# Side-chain substitutions in a minibinder against a Bacteroides Arm DNA-binding domain-containing protein

The target was an Arm DNA-binding domain-containing protein from Bacteroides.

Target sequence: MISSVQCNFANKKELIMNELKVTFYLKKNEERADGTMPILGRIRIGKSMVQFSTKVYTIPSLWDVKSGRAVGKSKPAAATNKELDRISLDIHSACKD

Starting binder sequence: SKKEFLEAFNKIIREAIREYKKAKTRKERRRLAKKYARKFGRLLKRALRQGIITEAQALVYMAIGLQVFGNEEPDDVNID

Computed backbone of the complex, before any changes:
Amino acid sequence: MISSVQCNFANKKELIMNELKVTFYLKKNEERADGTMPILGRIRIGKSMVQFSTKVYTIPSLWDVKSGRAVGKSKPAAATNKELDRISLDIHSACKD
Amino acid sequence: SKKEFLEAFNKIIREAIREYKKAKTRKERRRLAKKYARKFGRLLKRALRQGIITEAQALVYMAIGLQVFGNEEPDDVNID
């Protein structure tokens, strides 16, 4: 385990090639007065995990936990998903650099 | 400069690996994860201010650095 991590750091390309995943979820107990909740993002590379604020809010009833996206055809759901897709692309692009 | 940033980042990674190898308990490794998350955070925040890296890059570099500790990462890592 430690030997594997050490080899990966000696070869940074191998560390980045360990799968990078971005997921999104609602922050529990942070509902605003208007009924929206903040969406958090999570980056994983191998076993590491970094949590960040997307600064996007959604109504919980629009949120699908399994997909990590808003559902339905409403304009707010579409706008939410467009922004989350943009964030995911930025992170994956940064990984390639 | 970007070169100096990468050298500093790699130095912190090497130090973290040495300290992780010395840790004998999960409690010690969790303390090290918090210590090194702060060290990585200071370097990344400086690089952000200097315009050397973007916010997305800073998040990725933090995730790379914390691979040393596996699942011992602090819950509240934030680069906002």

All structures and binding effects described here were computed, and would need confirmation by experiment.

## 1. V68K

Binder V68, in helix 3, rested against target F9. After V68K, the binder showed a predicted loss in affinity relative to the starting design, which remained the incumbent. K68 found no stable partner, the pose shifted, and binder Q67 left target F9 and I45. A charge was probably ill suited to this nonpolar patch.

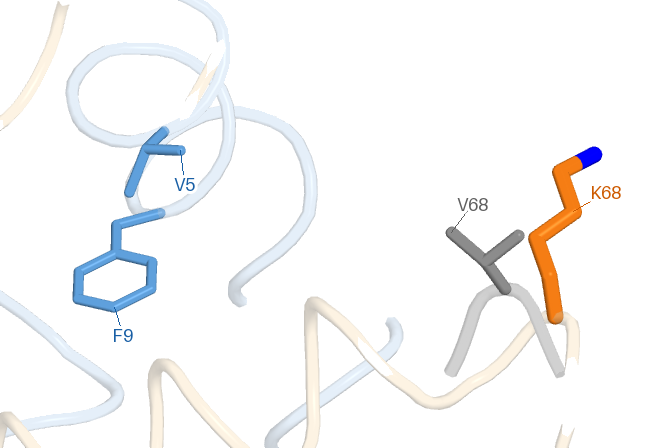
V68K near target V5 and F9, with the old side chain gray, the new one orange and target residues blue. Throughout, dashed lines are the polar contacts of just the one model drawn; the description keeps to bonds found in a majority of the models.

## 2. L59Q

Binder L59, in helix 3, lay against the target strand residues I43 and F52. L59Q was predicted to be detrimental to binding and was discarded. The mutant could not be placed reliably on the target, perhaps because a polar amide replaced leucine poorly on a hydrophobic surface.

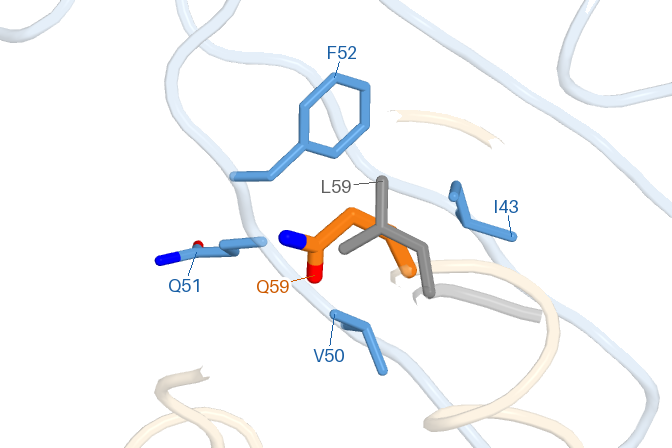
L59Q with target I43, V50, Q51 and F52.

## 3. Y20E

Y20E replaced a helix 1 tyrosine that touched target I2. The computed verdict was an equivalent binder, and the incumbent stood. E20 made no lasting contact, and in the shifted pose binder F9 met target F9 while binder Q67 left it. The contact with target I2 appeared dispensable.

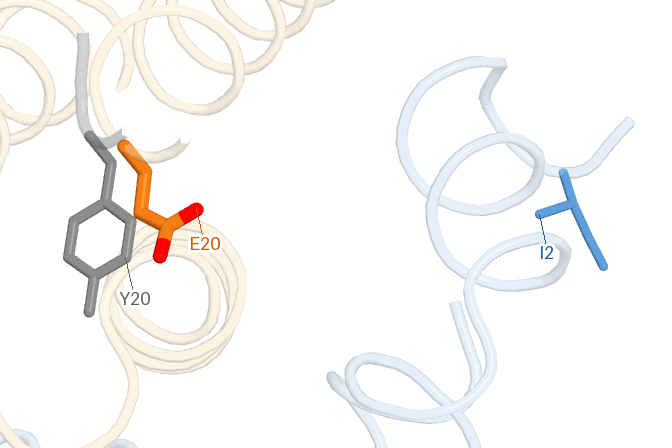
Y20E beside target I2.

## 4. D80E

The binder's C-terminal D80 only grazed target S53 and K55. Computationally, the D80E mutant bound comparably to the incumbent and was not retained. E80 had no steady partner, and a shift again brought binder F9, instead of Q67, against target F9. Lengthening an acid at the chain's end apparently mattered little.

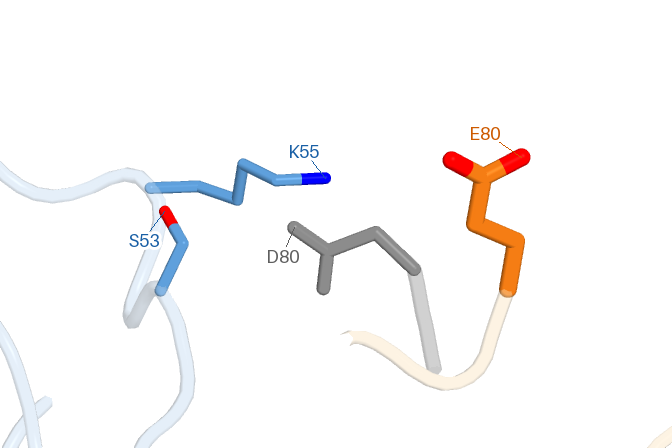
D80E near target S53 and K55.

## 5. V77A

Binder V77, in the C-terminal loop, leaned on target V50. After V77A, predicted affinity was on a par with that of the incumbent, which was kept. Alanine lost the contact, the pose moved, and binder Q67 left target F9. The valine side chain seemed to contribute little in this background.

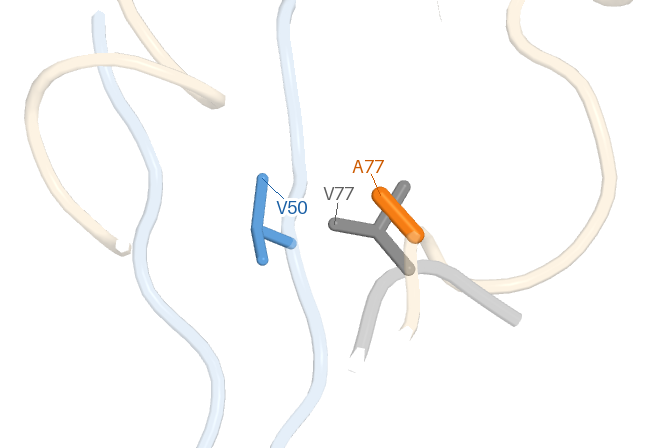
V77A beside target V50.

## 6. D75Y

Binder D75, in the same loop, had no persistent target contact. D75Y was predicted to benefit binding, and the mutant became the incumbent. The Y75 backbone formed hydrogen bonds with the backbones of target M49 and Q51. As the pose shifted, binder A63 reached target V50, binder P74 reached target R42, and binder N71 hydrogen-bonded to the target M49 backbone. Tyrosine may have acted indirectly, favoring a loop conformation able to pair with the target strand.

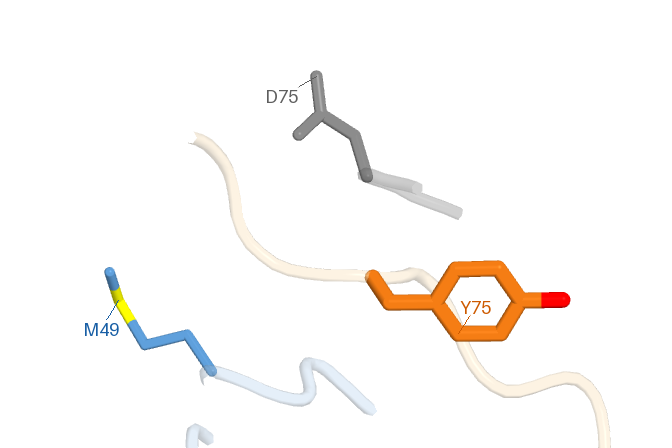
D75Y beside target M49.

## 7. A56S

A56S added a hydroxyl to a helix 3 residue touching the target's helical D90 and I91. The prediction was an equivalent binder, so alanine stayed. S56 kept both partners, while binder I64 moved from target I16 to F9 and binder Q67 gained a hydrogen bond to target N18. Either small side chain seemed to fit.

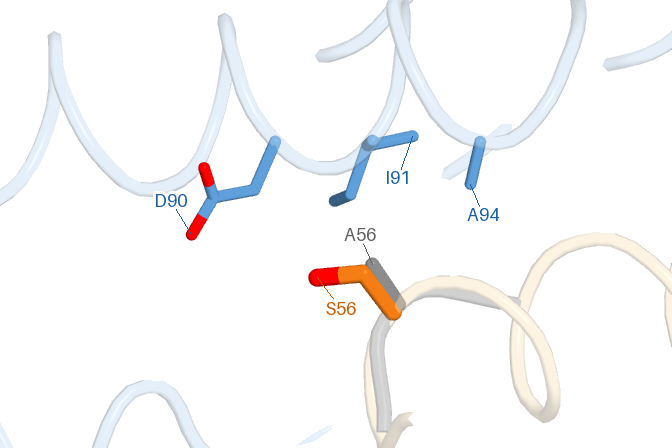
A56S with target D90, I91 and A94.

## 8. Q67Y

Binder Q67, in helix 3, contacted target I45. Computationally, the Q67Y mutant bound more favorably than the incumbent and replaced it. Y67 spanned target I16, I45 and S48. In the adjusted pose, binder V60 gained target I91 and A94, and binder A63 exchanged target I45 and S48 for I43, which binder L59 released. A ring of tyrosine's size plausibly filled the space between the target's helix and strand better than glutamine.

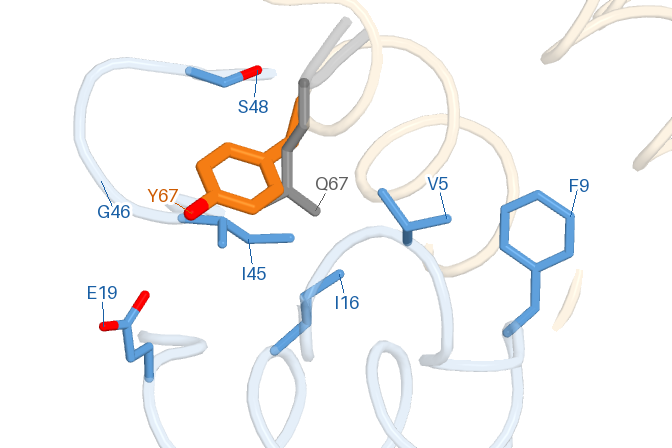
Q67Y among target residues including F9, I16, I45 and S48.

## 9. N71T

Binder N71, in the loop after helix 3, lightly brushed target S48. After N71T, predicted affinity fell far below that of the incumbent. T71 only skimmed target K47, S48 and M49, and binder Y67 lost target S48 amid other rearrangements. The slight direct contacts hardly explained the loss; a β-branched residue may have disfavored the local turn.

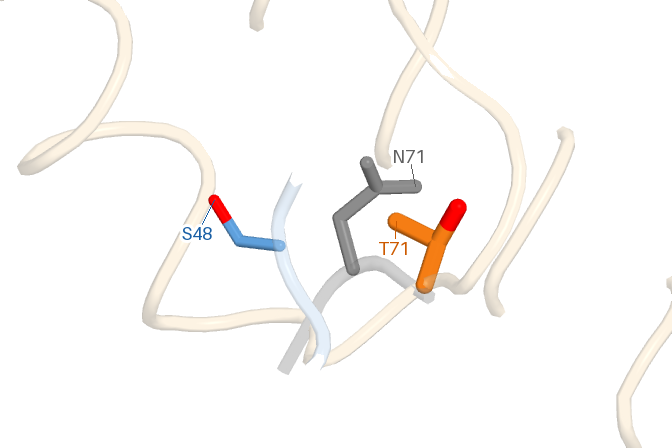
N71T beside target S48.

## 10. P74V

Binder P74, in the loop, made marginal contact with target M49. P74V was predicted to be highly detrimental and was rejected. Yet V74 settled against target M49 and Q51, and binder Y67 gained target K12. Proline's restraint on the backbone was possibly worth more than the added packing.

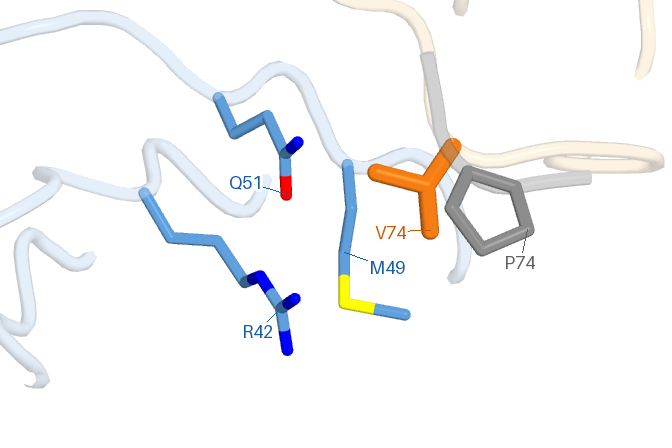
P74V with target R42, M49 and Q51.

## 11. A63M

A63M enlarged a helix 3 residue that sat against target I43 and V50. The computed verdict was a severely impaired binder. M63 additionally reached target I45, S48 and M49, but the pose shifted, separating binder A56 from target D90 and binder Y67 from target S48. The longer side chain probably kept the helix from seating closely on the strands.

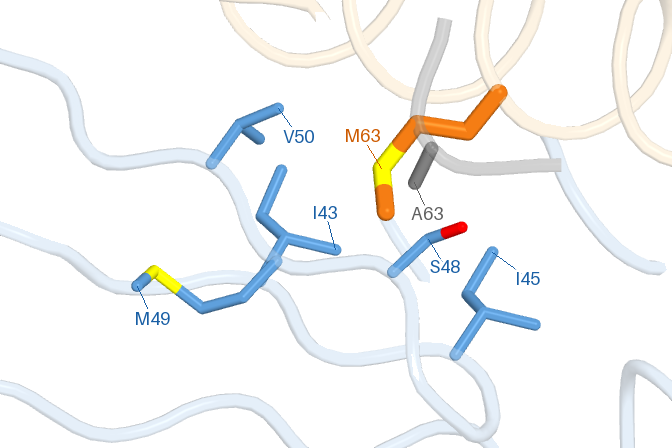
A63M with target I43, I45, S48, M49 and V50.

## 12. L59V

In the incumbent, binder L59 touched target F52. Computationally, the L59V mutant bound far less favorably. V59 contacted both target I43 and F52, and binder E55 gained a salt bridge to target K55, so the contacts did not account for the decline. Valine's shorter reach and lower helix propensity were possible causes.

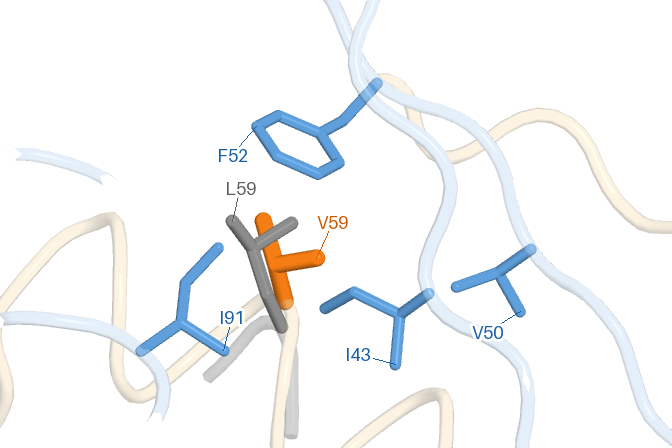
L59V with target I43, V50, F52 and I91.

## 13. V60M

Binder V60, in helix 3, nestled among target M17, L20, I91, A94 and C95. After V60M, the binder showed a large predicted loss in affinity. In a shifted pose, M60 gained target I45 but lost M17 and I91. This hydrophobic pocket appeared to suit compact valine better than a long, flexible chain.

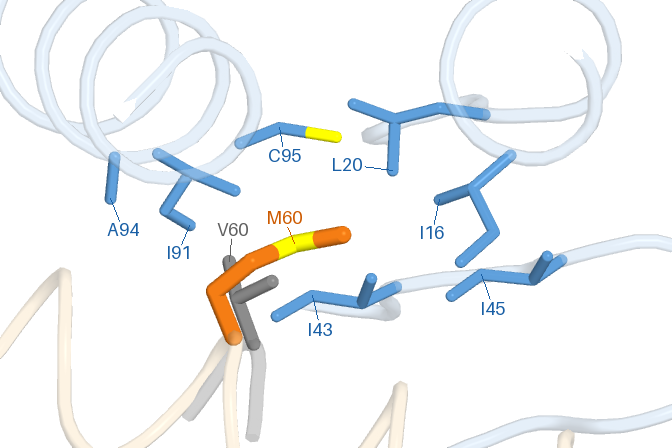
V60M among target residues including L20, I45, I91, A94 and C95.

## 14. I13F

Binder I13, in helix 1, lay against target F9. I13F was predicted to be detrimental relative to the incumbent. F13 held no steady target contact, binder Y67 lost target S48, and binder E72 lost target K47. The bulky ring may have disturbed the binder's own packing and, through it, the wider interface.

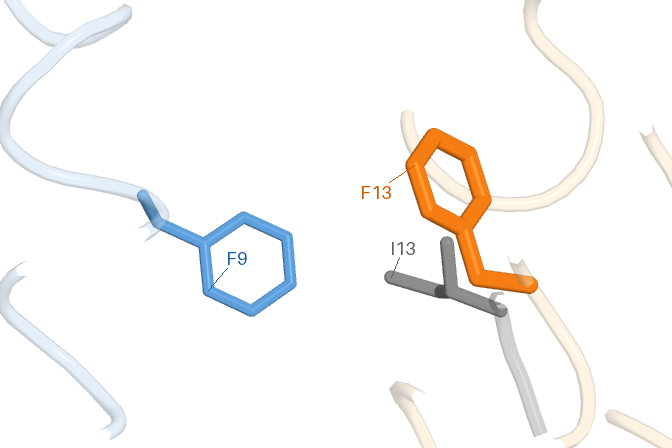
I13F near target F9.

## 15. Y67W

Y67W enlarged the helix 3 ring that bridged target I16, I45 and S48. The prediction was a much weaker binder, and tyrosine was kept. W67 retained the same partners, while binder A63 lost target I43. The indole was perhaps too large to let the neighboring helical turn sit closely, although the contacts changed little.

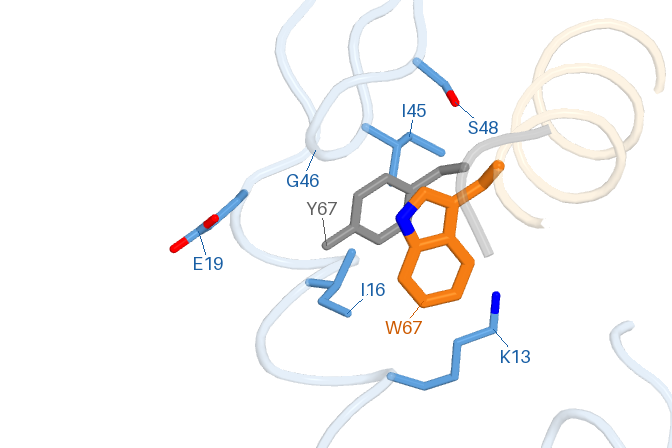
Y67W among target residues including K13, I16, I45 and S48.

## 16. A63L

Binder A63 presented only a methyl group to target I43 and V50. Computationally, the A63L mutant bound far less favorably than the incumbent. No dependable pose emerged, but together with A63M the result suggested that this site had little room for a larger side chain, even a hydrophobic one.

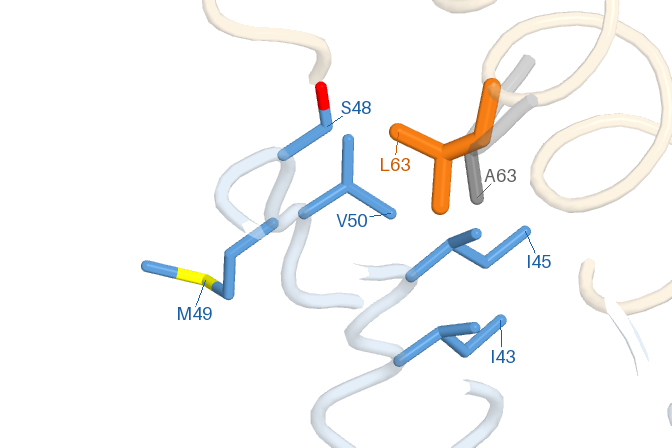
A63L with target I43, I45, S48, M49 and V50.

## 17. E73A

Binder E73, in the loop, scarcely reached target M49. After E73A, predicted affinity dropped steeply, and the incumbent stood. A73 had no stable partner and the pose shifted. Binder Y75 lost its backbone hydrogen bond to target M49, while binder Y67 and E72 left target S48 and K47, respectively. Glutamate may have helped hold the loop in its pairing conformation.

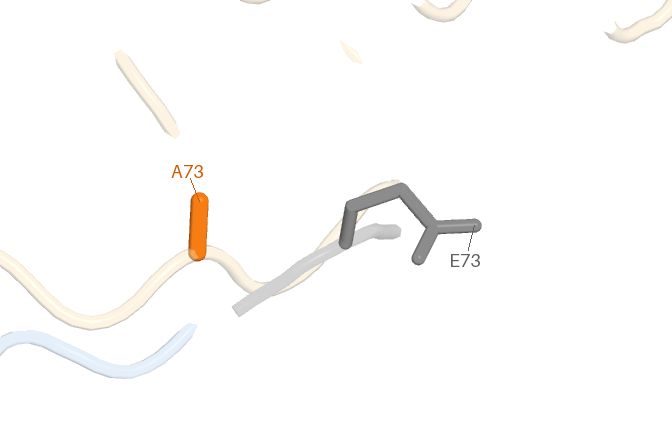
E73A with the old binder laid onto the new pose and no target residue close enough to be drawn.

## 18. I13V

Binder I13 still touched target F9 in the incumbent. I13V, which shortened the side chain by one carbon, was predicted to benefit binding and was adopted. V13 made no steady target contact, so the contacts left the gain unexplained. Given the opposite result with phenylalanine, a smaller residue may have let the binder's helices settle more comfortably.

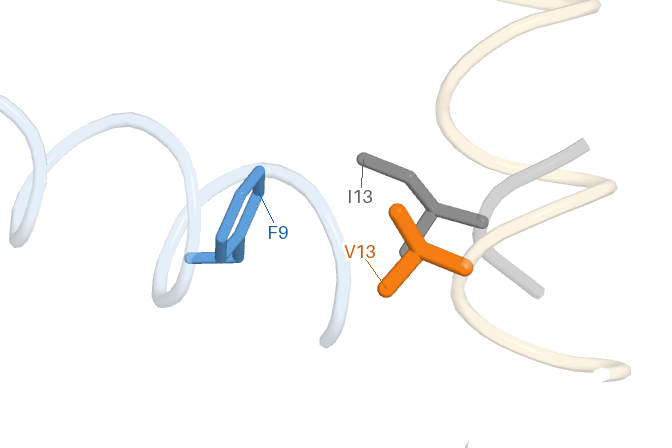
I13V near target F9.

## The final design and the target's preferences

The best design carried I13V+Q67Y+D75Y and was predicted to bind far better than the starting design, with a confidently modelled interface.

Final binder sequence: SKKEFLEAFNKIVREAIREYKKAKTRKERRRLAKKYARKFGRLLKRALRQGIITEAQALVYMAIGLYVFGNEEPYDVNID

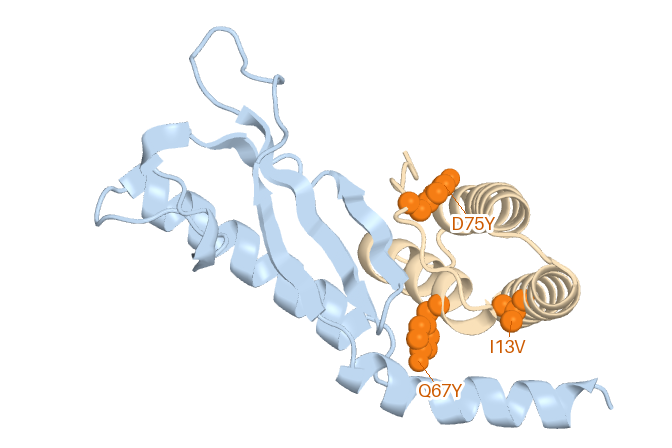
The final complex, with the target pale blue, the binder pale orange and side chains that differ from the start as orange spheres.

The predictions favored a closely fitted, largely hydrophobic face on binder helix 3. This meant a small residue at 56 against target D90 and I91, leucine at 59 against target F52, and valine at 60 in the pocket lined by target M17, L20, I91, A94 and C95. Alanine suited position 63 over target I43 and V50, and tyrosine suited 67 across target I16, I45 and S48. In helix 1, valine was preferred at 13.

The binder's C-terminal loop supplied the other main part of the interface, with Y75 pairing through its backbone with target M49 and Q51, and binder V77 with target Q51. The predictions favored keeping binder N71, E73 and P74, probably for the shape they gave this loop. They disfavored extra bulk at binder positions 13, 60 and 63, tryptophan at 67, glutamine or valine at 59, and lysine at 68. Fit appeared to matter more than added contact, since several substitutions reached more of the target yet were predicted to bind far worse.